# Side-chain swaps in a nanobody against ribosomal protein uL29

The target is large ribosomal subunit protein uL29 from Chloroflexota.

Target sequence: MRAKEVREMSLEKAEETLEDAREAFFKLRFQFATGQLPDTSKLRTARREIARIATVVREMERAQEVSK

Starting nanobody, numbered sequentially rather than by an antibody scheme: DVQLVESGGGLVQAGGSLRVSCAASGRTSDIYVMGWFRQAPGKEREFVAAISPSSGRTYYADSVKGRFTISRDSAKNTVYLQMNSLKPEDTAVYYCAADEQIIDYSRGEVTTTIYWGQGTQVTVSS

Here is the predicted structure of the unmutated complex.
Amino acid sequence: MRAKEVREMSLEKAEETLEDAREAFFKLRFQFATGQLPDTSKLRTARREIARIATVVREMERAQEVSK
Amino acid sequence: DVQLVESGGGLVQAGGSLRVSCAASGRTSDIYVMGWFRQAPGKEREFVAAISPSSGRTYYADSVKGRFTISRDSAKNTVYLQMNSLKPEDTAVYYCAADEQIIDYSRGEVTTTIYWGQGTQVTVSS
């Protein structure tokens, strides 16, 4: 998911999207830990997805603090 | 760091029930999910169940769904696995696991660590 798409969400929806990305990541990590993840590049992709969404969520939170 | 201590394992007859618990201690604020894995002799460690402390969502392997229930006591940082209708095939060492996810929002970085307990033996006799 691209940062532009996240910025178009409400903060609540963006936070939910972050939670979904974190869930997807832990499932991949558990698959890796049990030898059931054939494509380990998916771990790096999922980690970067979390980082991207989290950065935008933080930007949105800071924008709310300033708008007061 | 995080330390995980399992308890409640033992010997039980087929069709019986057993409850195992896992207490987390140390720096637990960044634990995203806690769960259970098991490993039978000569087999790979396999996923059993997990619970997200933030959302309360639960996850089960197909082989235990409907028989096992995972739950959490947030006040005690403890996760429980209630195992009902036990079968000899459930015999294994049961490991508690915690997935720590630390998000550095300023750097856009994610650090993750899986912590494992020492394991508790569950033996189901026929």

All structures here are computed, and every statement about binding is a prediction drawn from the modelled interface, not a measurement.

## Step 1: Y59->M and D99->E

Swapping the nanobody's Y59->M in CDR2 and D99->E in CDR3 is predicted to diminish binding. In the starting design, which is the first baseline, Y59 hydrogen-bonds to target E23 and rests against F26 and K27, while D99 forms a salt bridge with target R29 and touches F30. The variant cannot be placed reliably on the target, so its contacts are unknown. Neither swap is kept.

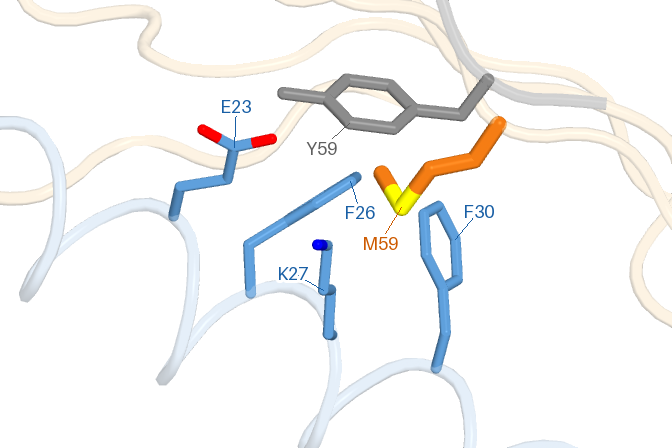
Binder Y59->M beside target E23, F26, K27 and F30, with the old side chain gray, the new one orange and target residues blue. Here and below, any dashes link polar atoms that lie close in one sampled model; a bond that most other predictions lack is treated as absent in the text.

## Step 2: Q101->R and G108->L

With Q101->R and G108->L in CDR3, the design is expected to be a much weaker binder, and the baseline stands. Q101 hydrogen-bonds to target R22 through both backbone and side-chain atoms, whereas G108 only grazes target A51 and T55. No dependable model of the new complex emerges. Arginine could be repelled by R22, and leucine could crowd a spot suited to glycine, but both are inferences.

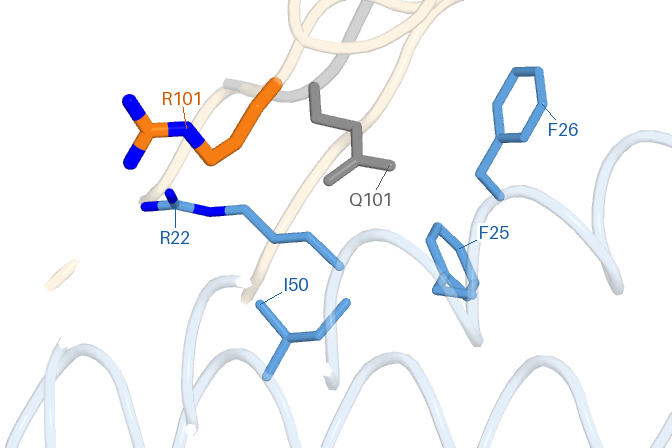
Binder Q101->R with target R22, F25, F26 and I50.

## Step 3: V33->P and I114->R

The pairing of V33->P in CDR1 and I114->R in CDR3 is disfavored by the calculation and dropped. In the baseline, V33 lies against target F26 and F30, and I114 against target R29 and F30. The variant's position on the target is uncertain. Proline may strain the backbone, and arginine would bring positive charge close to R29.

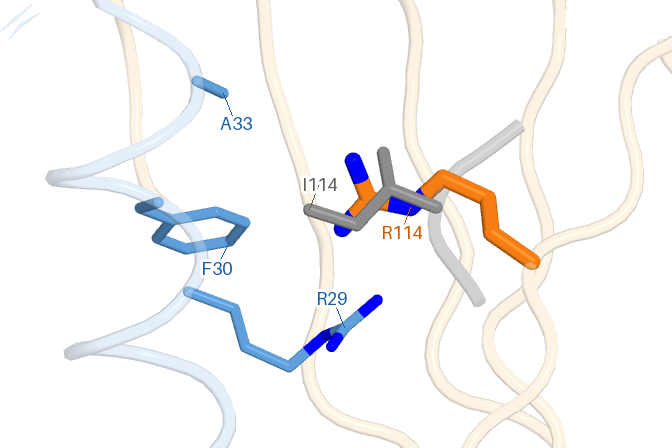
Binder I114->R with target R29, F30 and A33.

## Step 4: Y59->I and Y105->E

The design carrying Y59->I in CDR2 and Y105->E in CDR3 scores below the baseline and is set aside. I59 touches target E23 and K27 but lacks tyrosine's hydrogen bond to E23 and its contact with F26. E105 keeps the old contacts with target A54 and R58 and adds packing and a backbone hydrogen bond at T55. Despite some new contacts elsewhere, binder Y32 parts from target F26, and binder V33 and F47 from target F30. Poorer coverage of these rings may contribute.

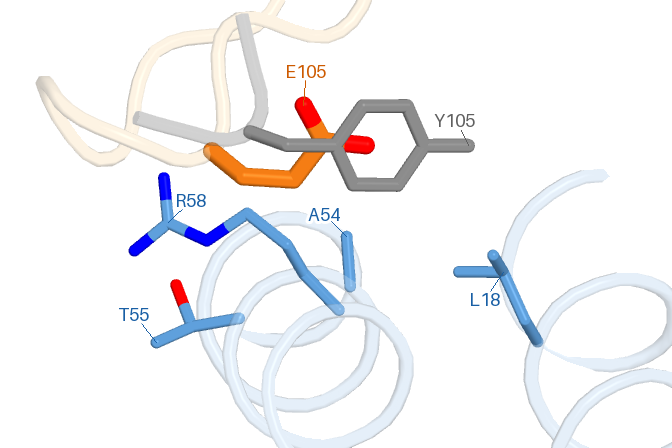
Binder Y105->E with target L18, A54, T55 and R58.

## Step 5: V33->A and T112->L

Combining V33->A in CDR1 with T112->L in CDR3 leaves predicted binding about the same. A33 retains target F26 but no longer reaches F30, while binder A50 comes to touch both. L112 stays against target F25 and trades threonine's packing and hydrogen bond at R29 for contact with R47. Gains and losses may cancel, and the starting design remains the baseline.

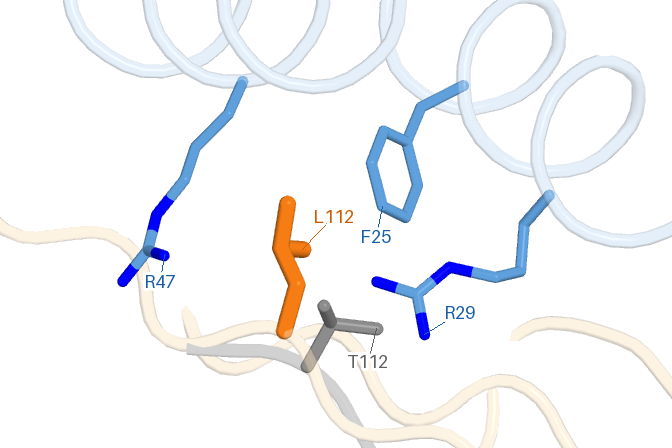
Binder T112->L with target F25, R29 and R47.

## Step 6: Y59->K and V110->L

After Y59->K in CDR2 and V110->L in CDR3, the nanobody is predicted to bind worse. K59 gives up tyrosine's contacts and sets a positive charge near target K27, a likely source of repulsion. L110 still touches target R47 and I50 and reaches F25, but loses A51 and the backbone hydrogen bond to R47. Binder Y32 also loses part of its hold, although binder S52 and S55 gain hydrogen bonds to target E19. Both swaps are discarded.

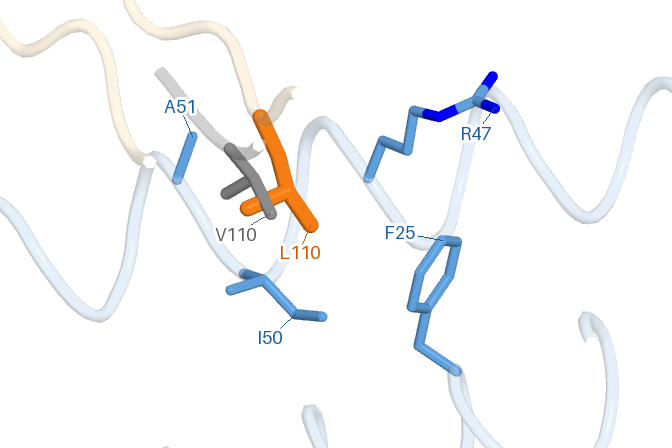
Binder V110->L with target F25, R47, I50 and A51.

## Step 7: Y105->R and T113->N

The CDR3 swaps Y105->R and T113->N score about level with the baseline and are not adopted. Like tyrosine, R105 lies against target A54 and R58, and it adds a salt bridge with E61 and a backbone hydrogen bond to T55. N113 makes a backbone hydrogen bond to target R29, which T113 only brushes. The added contacts do not explain the flat result, though exposed polar groups often gain little by exchanging water for a protein partner.

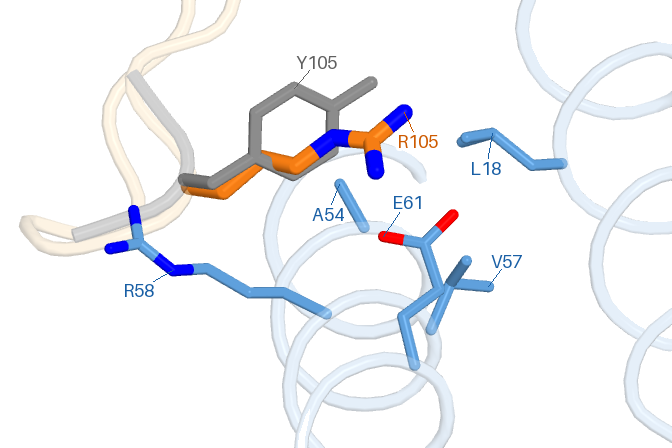
Binder Y105->R with target L18, A54, V57, R58 and E61.

## Step 8: Y32->G and V33->T

Making Y32->G and V33->T in CDR1 is expected to give a weaker binder, so the baseline holds. Y32 spans target E19, R22, E23 and F26, with hydrogen bonds to E19 and the backbone of E23, and V33 covers target F26 and F30. The variant yields no trustworthy bound structure. Glycine removes the broad tyrosine surface and threonine makes a nonpolar site more polar, so either could be responsible.

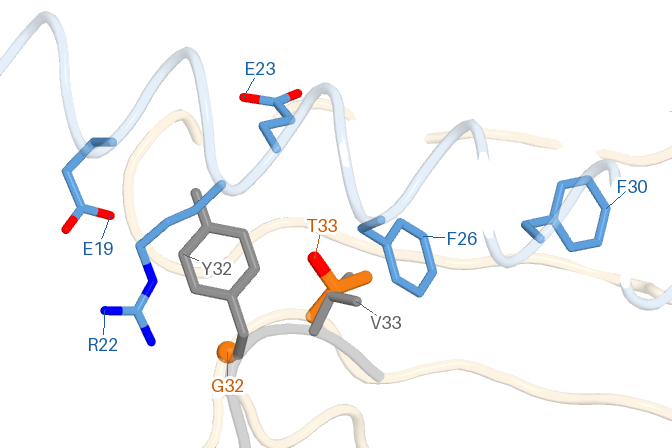
Binder Y32->G and V33->T with target E19, R22, E23, F26 and F30.

## Step 9: V33->A and T112->A

Together, V33->A in CDR1 and T112->A in CDR3 are predicted to boost binding, and both enter the baseline. A33 keeps target F26 and lets go of F30. A112 preserves contact with target F25 and R29 without threonine's hydrogen bond. Nearby, binder A50 gains target F26 and binder Q101 gains target F25.

This design differs from that of step 5 only at position 112, so alanine is preferred to leucine there when A33 is present. A small side chain may let the surfaces settle closer. The separate effect of V33->A is unknown.

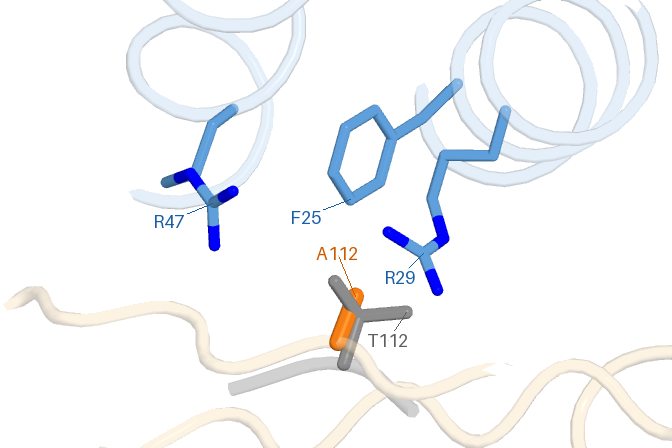
Binder T112->A with target F25, R29 and R47.

## Step 10: I103->F and T113->S

Adding I103->F and T113->S in CDR3 is disfavored by the calculation, and neither is retained. I103 sits against target R22 and I50, whereas F103 meets A51 and A54 instead. Position 113 only skims target R29 with either side chain. The ring may fit poorly where isoleucine sits, although the pair does not isolate that effect.

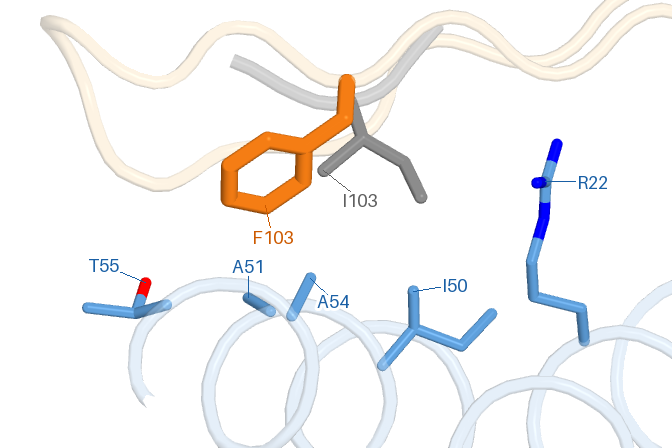
Binder I103->F with target R22, I50, A51, A54 and T55.

## Step 11: S52->V and I114->M

With S52->V in CDR2 and I114->M in CDR3, the design is expected to be a stronger binder and becomes the baseline. S52 makes only glancing contact with target E19, while V52 puts a nonpolar surface against F26. M114 keeps isoleucine's partners, target R29 and F30. Binder F37 now reaches target A33, and binder D99 shifts its packing from target F30 to R29. Better burial of F26 and methionine's flexibility could each help.

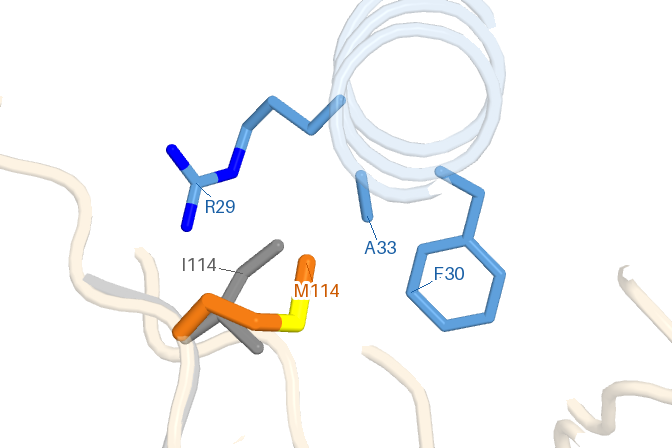
Binder I114->M with target R29, F30 and A33.

## Step 12: A112->F and M114->H

The CDR3 pair A112->F and M114->H scores below the baseline, which is unchanged. F112 keeps target F25 and R29 and extends to R47. H114 holds target F30 but loses R29, and binder F37 separates from target A33. Bulk at 112 may hold the surfaces apart, consistent with alanine's advantage over leucine, but the polar histidine could also account for the decline.

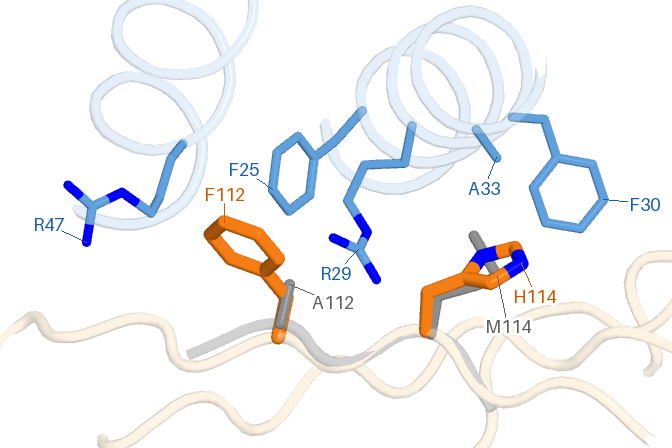
Binder A112->F and M114->H with target F25, R29, F30, A33 and R47.

## Step 13: Y59->E and Q101->F

Introducing Y59->E in CDR2 and Q101->F in CDR3 is predicted to diminish binding sharply, and the pair is rejected. E59 forms a salt bridge with target K27, but loses F26 and faces the like charge of E23 where tyrosine makes a hydrogen bond. Taken with step 6, this suggests that either charge at 59 meets an unfavorable neighbor. F101 still touches target R22 and F25, but glutamine's hydrogen bonds to R22 disappear, and packing alone seems a poor substitute.

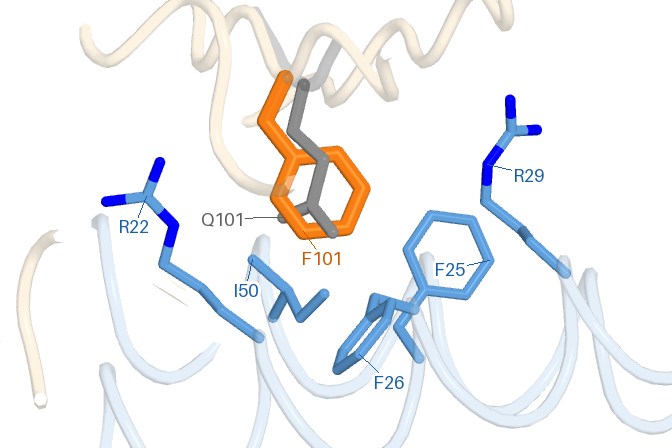
Binder Q101->F with target R22, F25, F26, R29 and I50.

## Step 14: Y32->V and V110->S

A variant with Y32->V in CDR1 and V110->S in CDR3 is predicted to bind worse and is not carried forward. V32 keeps target R22 and F26 but loses the packing and hydrogen bonds at E19 and E23. S110 touches only target I50, where valine also covers R47 and A51. Binder Q101 loses a hydrogen bond to target R22 as well. Both smaller side chains cover less of the target, which plausibly explains the result.

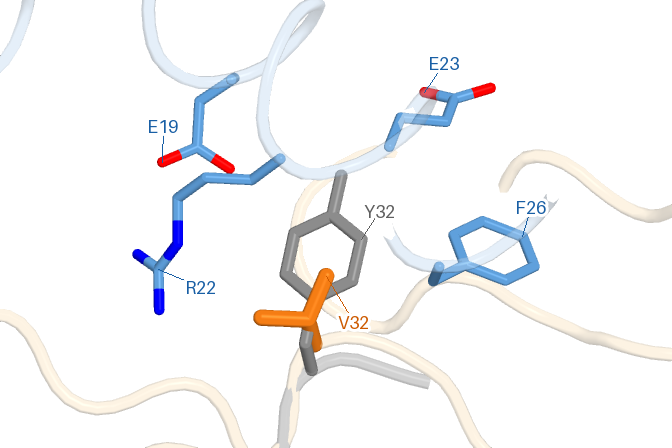
Binder Y32->V with target E19, R22, E23 and F26.

## Step 15: S54->T and I103->S

The combination of S54->T in CDR2 and I103->S in CDR3 scores far below the baseline and is dropped. T54 preserves serine's hydrogen bond to target E19. S103, however, leaves target R22 and I50 and finds no lasting partner, and binder Q101 loses its packing and a backbone hydrogen bond at R22. Isoleucine may therefore both fill a nonpolar site and brace the loop around Q101.

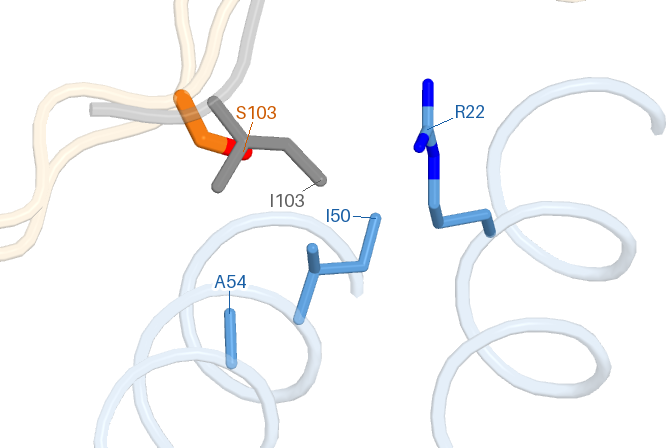
Binder I103->S with target R22, I50 and A54.

## Step 16: P53->V and S106->D

The swaps P53->V in CDR2 and S106->D in CDR3 are favored by the calculation, and both join the baseline. Neither proline nor valine at 53 makes persistent contact with the target. S106 hydrogen-bonds to target R58, whereas D106 forms salt bridges with R58 and R62. Matching this basic patch with an acid is the likelier source of the gain, though V53 could act through loop shape.

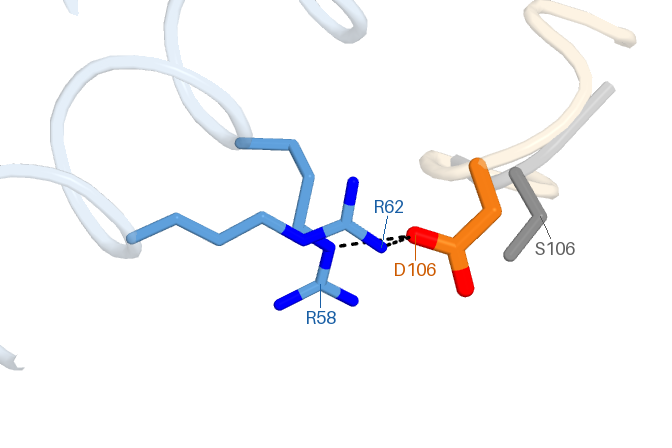
Binder S106->D with target R58 and R62.

## Step 17: Y32->H and G35->S

With Y32->H and G35->S in CDR1, the nanobody is expected to be a far weaker binder, and the baseline stays. H32 retains a hydrogen bond to target E19 and contact with R22, E23 and F26, but loses packing on E19 and the bond to the E23 backbone. S35 presses on target F30, which glycine scarcely reaches. Binder F37, D99 and Q101 lose packing against target A33, R29 and F25, respectively. These scattered losses suggest a shifted fit, but do not clearly explain so large a drop.

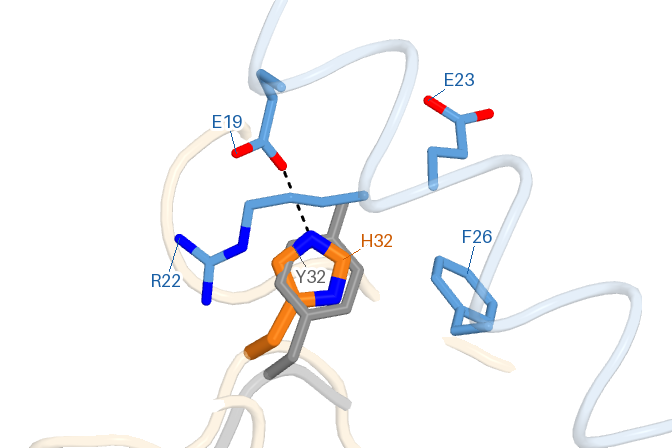
Binder Y32->H with target E19, R22, E23 and F26.

## Step 18: S54->T and R57->P

In CDR2, S54->T and R57->P make no appreciable difference to predicted binding and are left out. Serine's hydrogen bond to target E19 fades to a marginal contact, and P57 offers nothing in place of arginine's salt bridge with target E23. These polar contacts appear dispensable. The tolerance of T54 here also points to I103->S as the more probable cause of the drop in step 15.

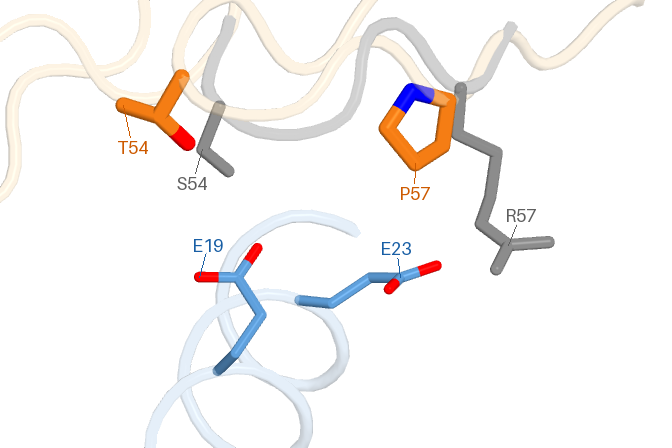
Binder S54->T and R57->P with target E19 and E23.

## The final design and what the predictions favor

The best design is the baseline from step 16, carrying V33->A, S52->V, P53->V, S106->D, T112->A and I114->M. It is predicted to bind far better than the starting nanobody, and its interface is modelled with confidence.

Final sequence: DVQLVESGGGLVQAGGSLRVSCAASGRTSDIYAMGWFRQAPGKEREFVAAIVVSSGRTYYADSVKGRFTISRDSAKNTVYLQMNSLKPEDTAVYYCAADEQIIDYDRGEVTATMYWGQGTQVTVSS

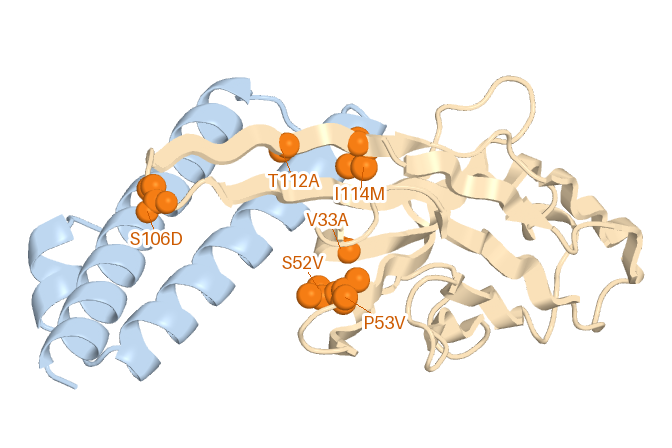
The whole final complex, with the target pale blue, the binder pale orange and side chains that differ from the start as orange spheres.

Because the swaps come in pairs, most preferences at single positions are inferred. The predictions favor nonpolar cover for the target's helical face at F25, F26 and F30. Binder A33, A50, V52 and A112 supply compact side chains, M114 a flexible one, and framework F37 and F47 aromatic rings. Branched aliphatic residues at binder 103 and 110 extend this cover to target I50.

Around that core, the favored design keeps tyrosines at 32 and 59, combining ring packing with hydrogen bonds at target E19 and E23, and glutamine at 101 to hydrogen-bond with target R22. Aspartate at 99 pairs with target R29, and aspartate at 106 with target R58 and R62.

The calculations disfavor designs that replace binder Y32, Y59 or Q101, put serine or a larger side chain at 103 or 110, or place arginine or histidine at 114, and bulk at 112 shows no benefit. An extra salt bridge is no guarantee of better predicted binding, since designs that gain one to target E61 or lose one to target E23 score about the same as their baselines.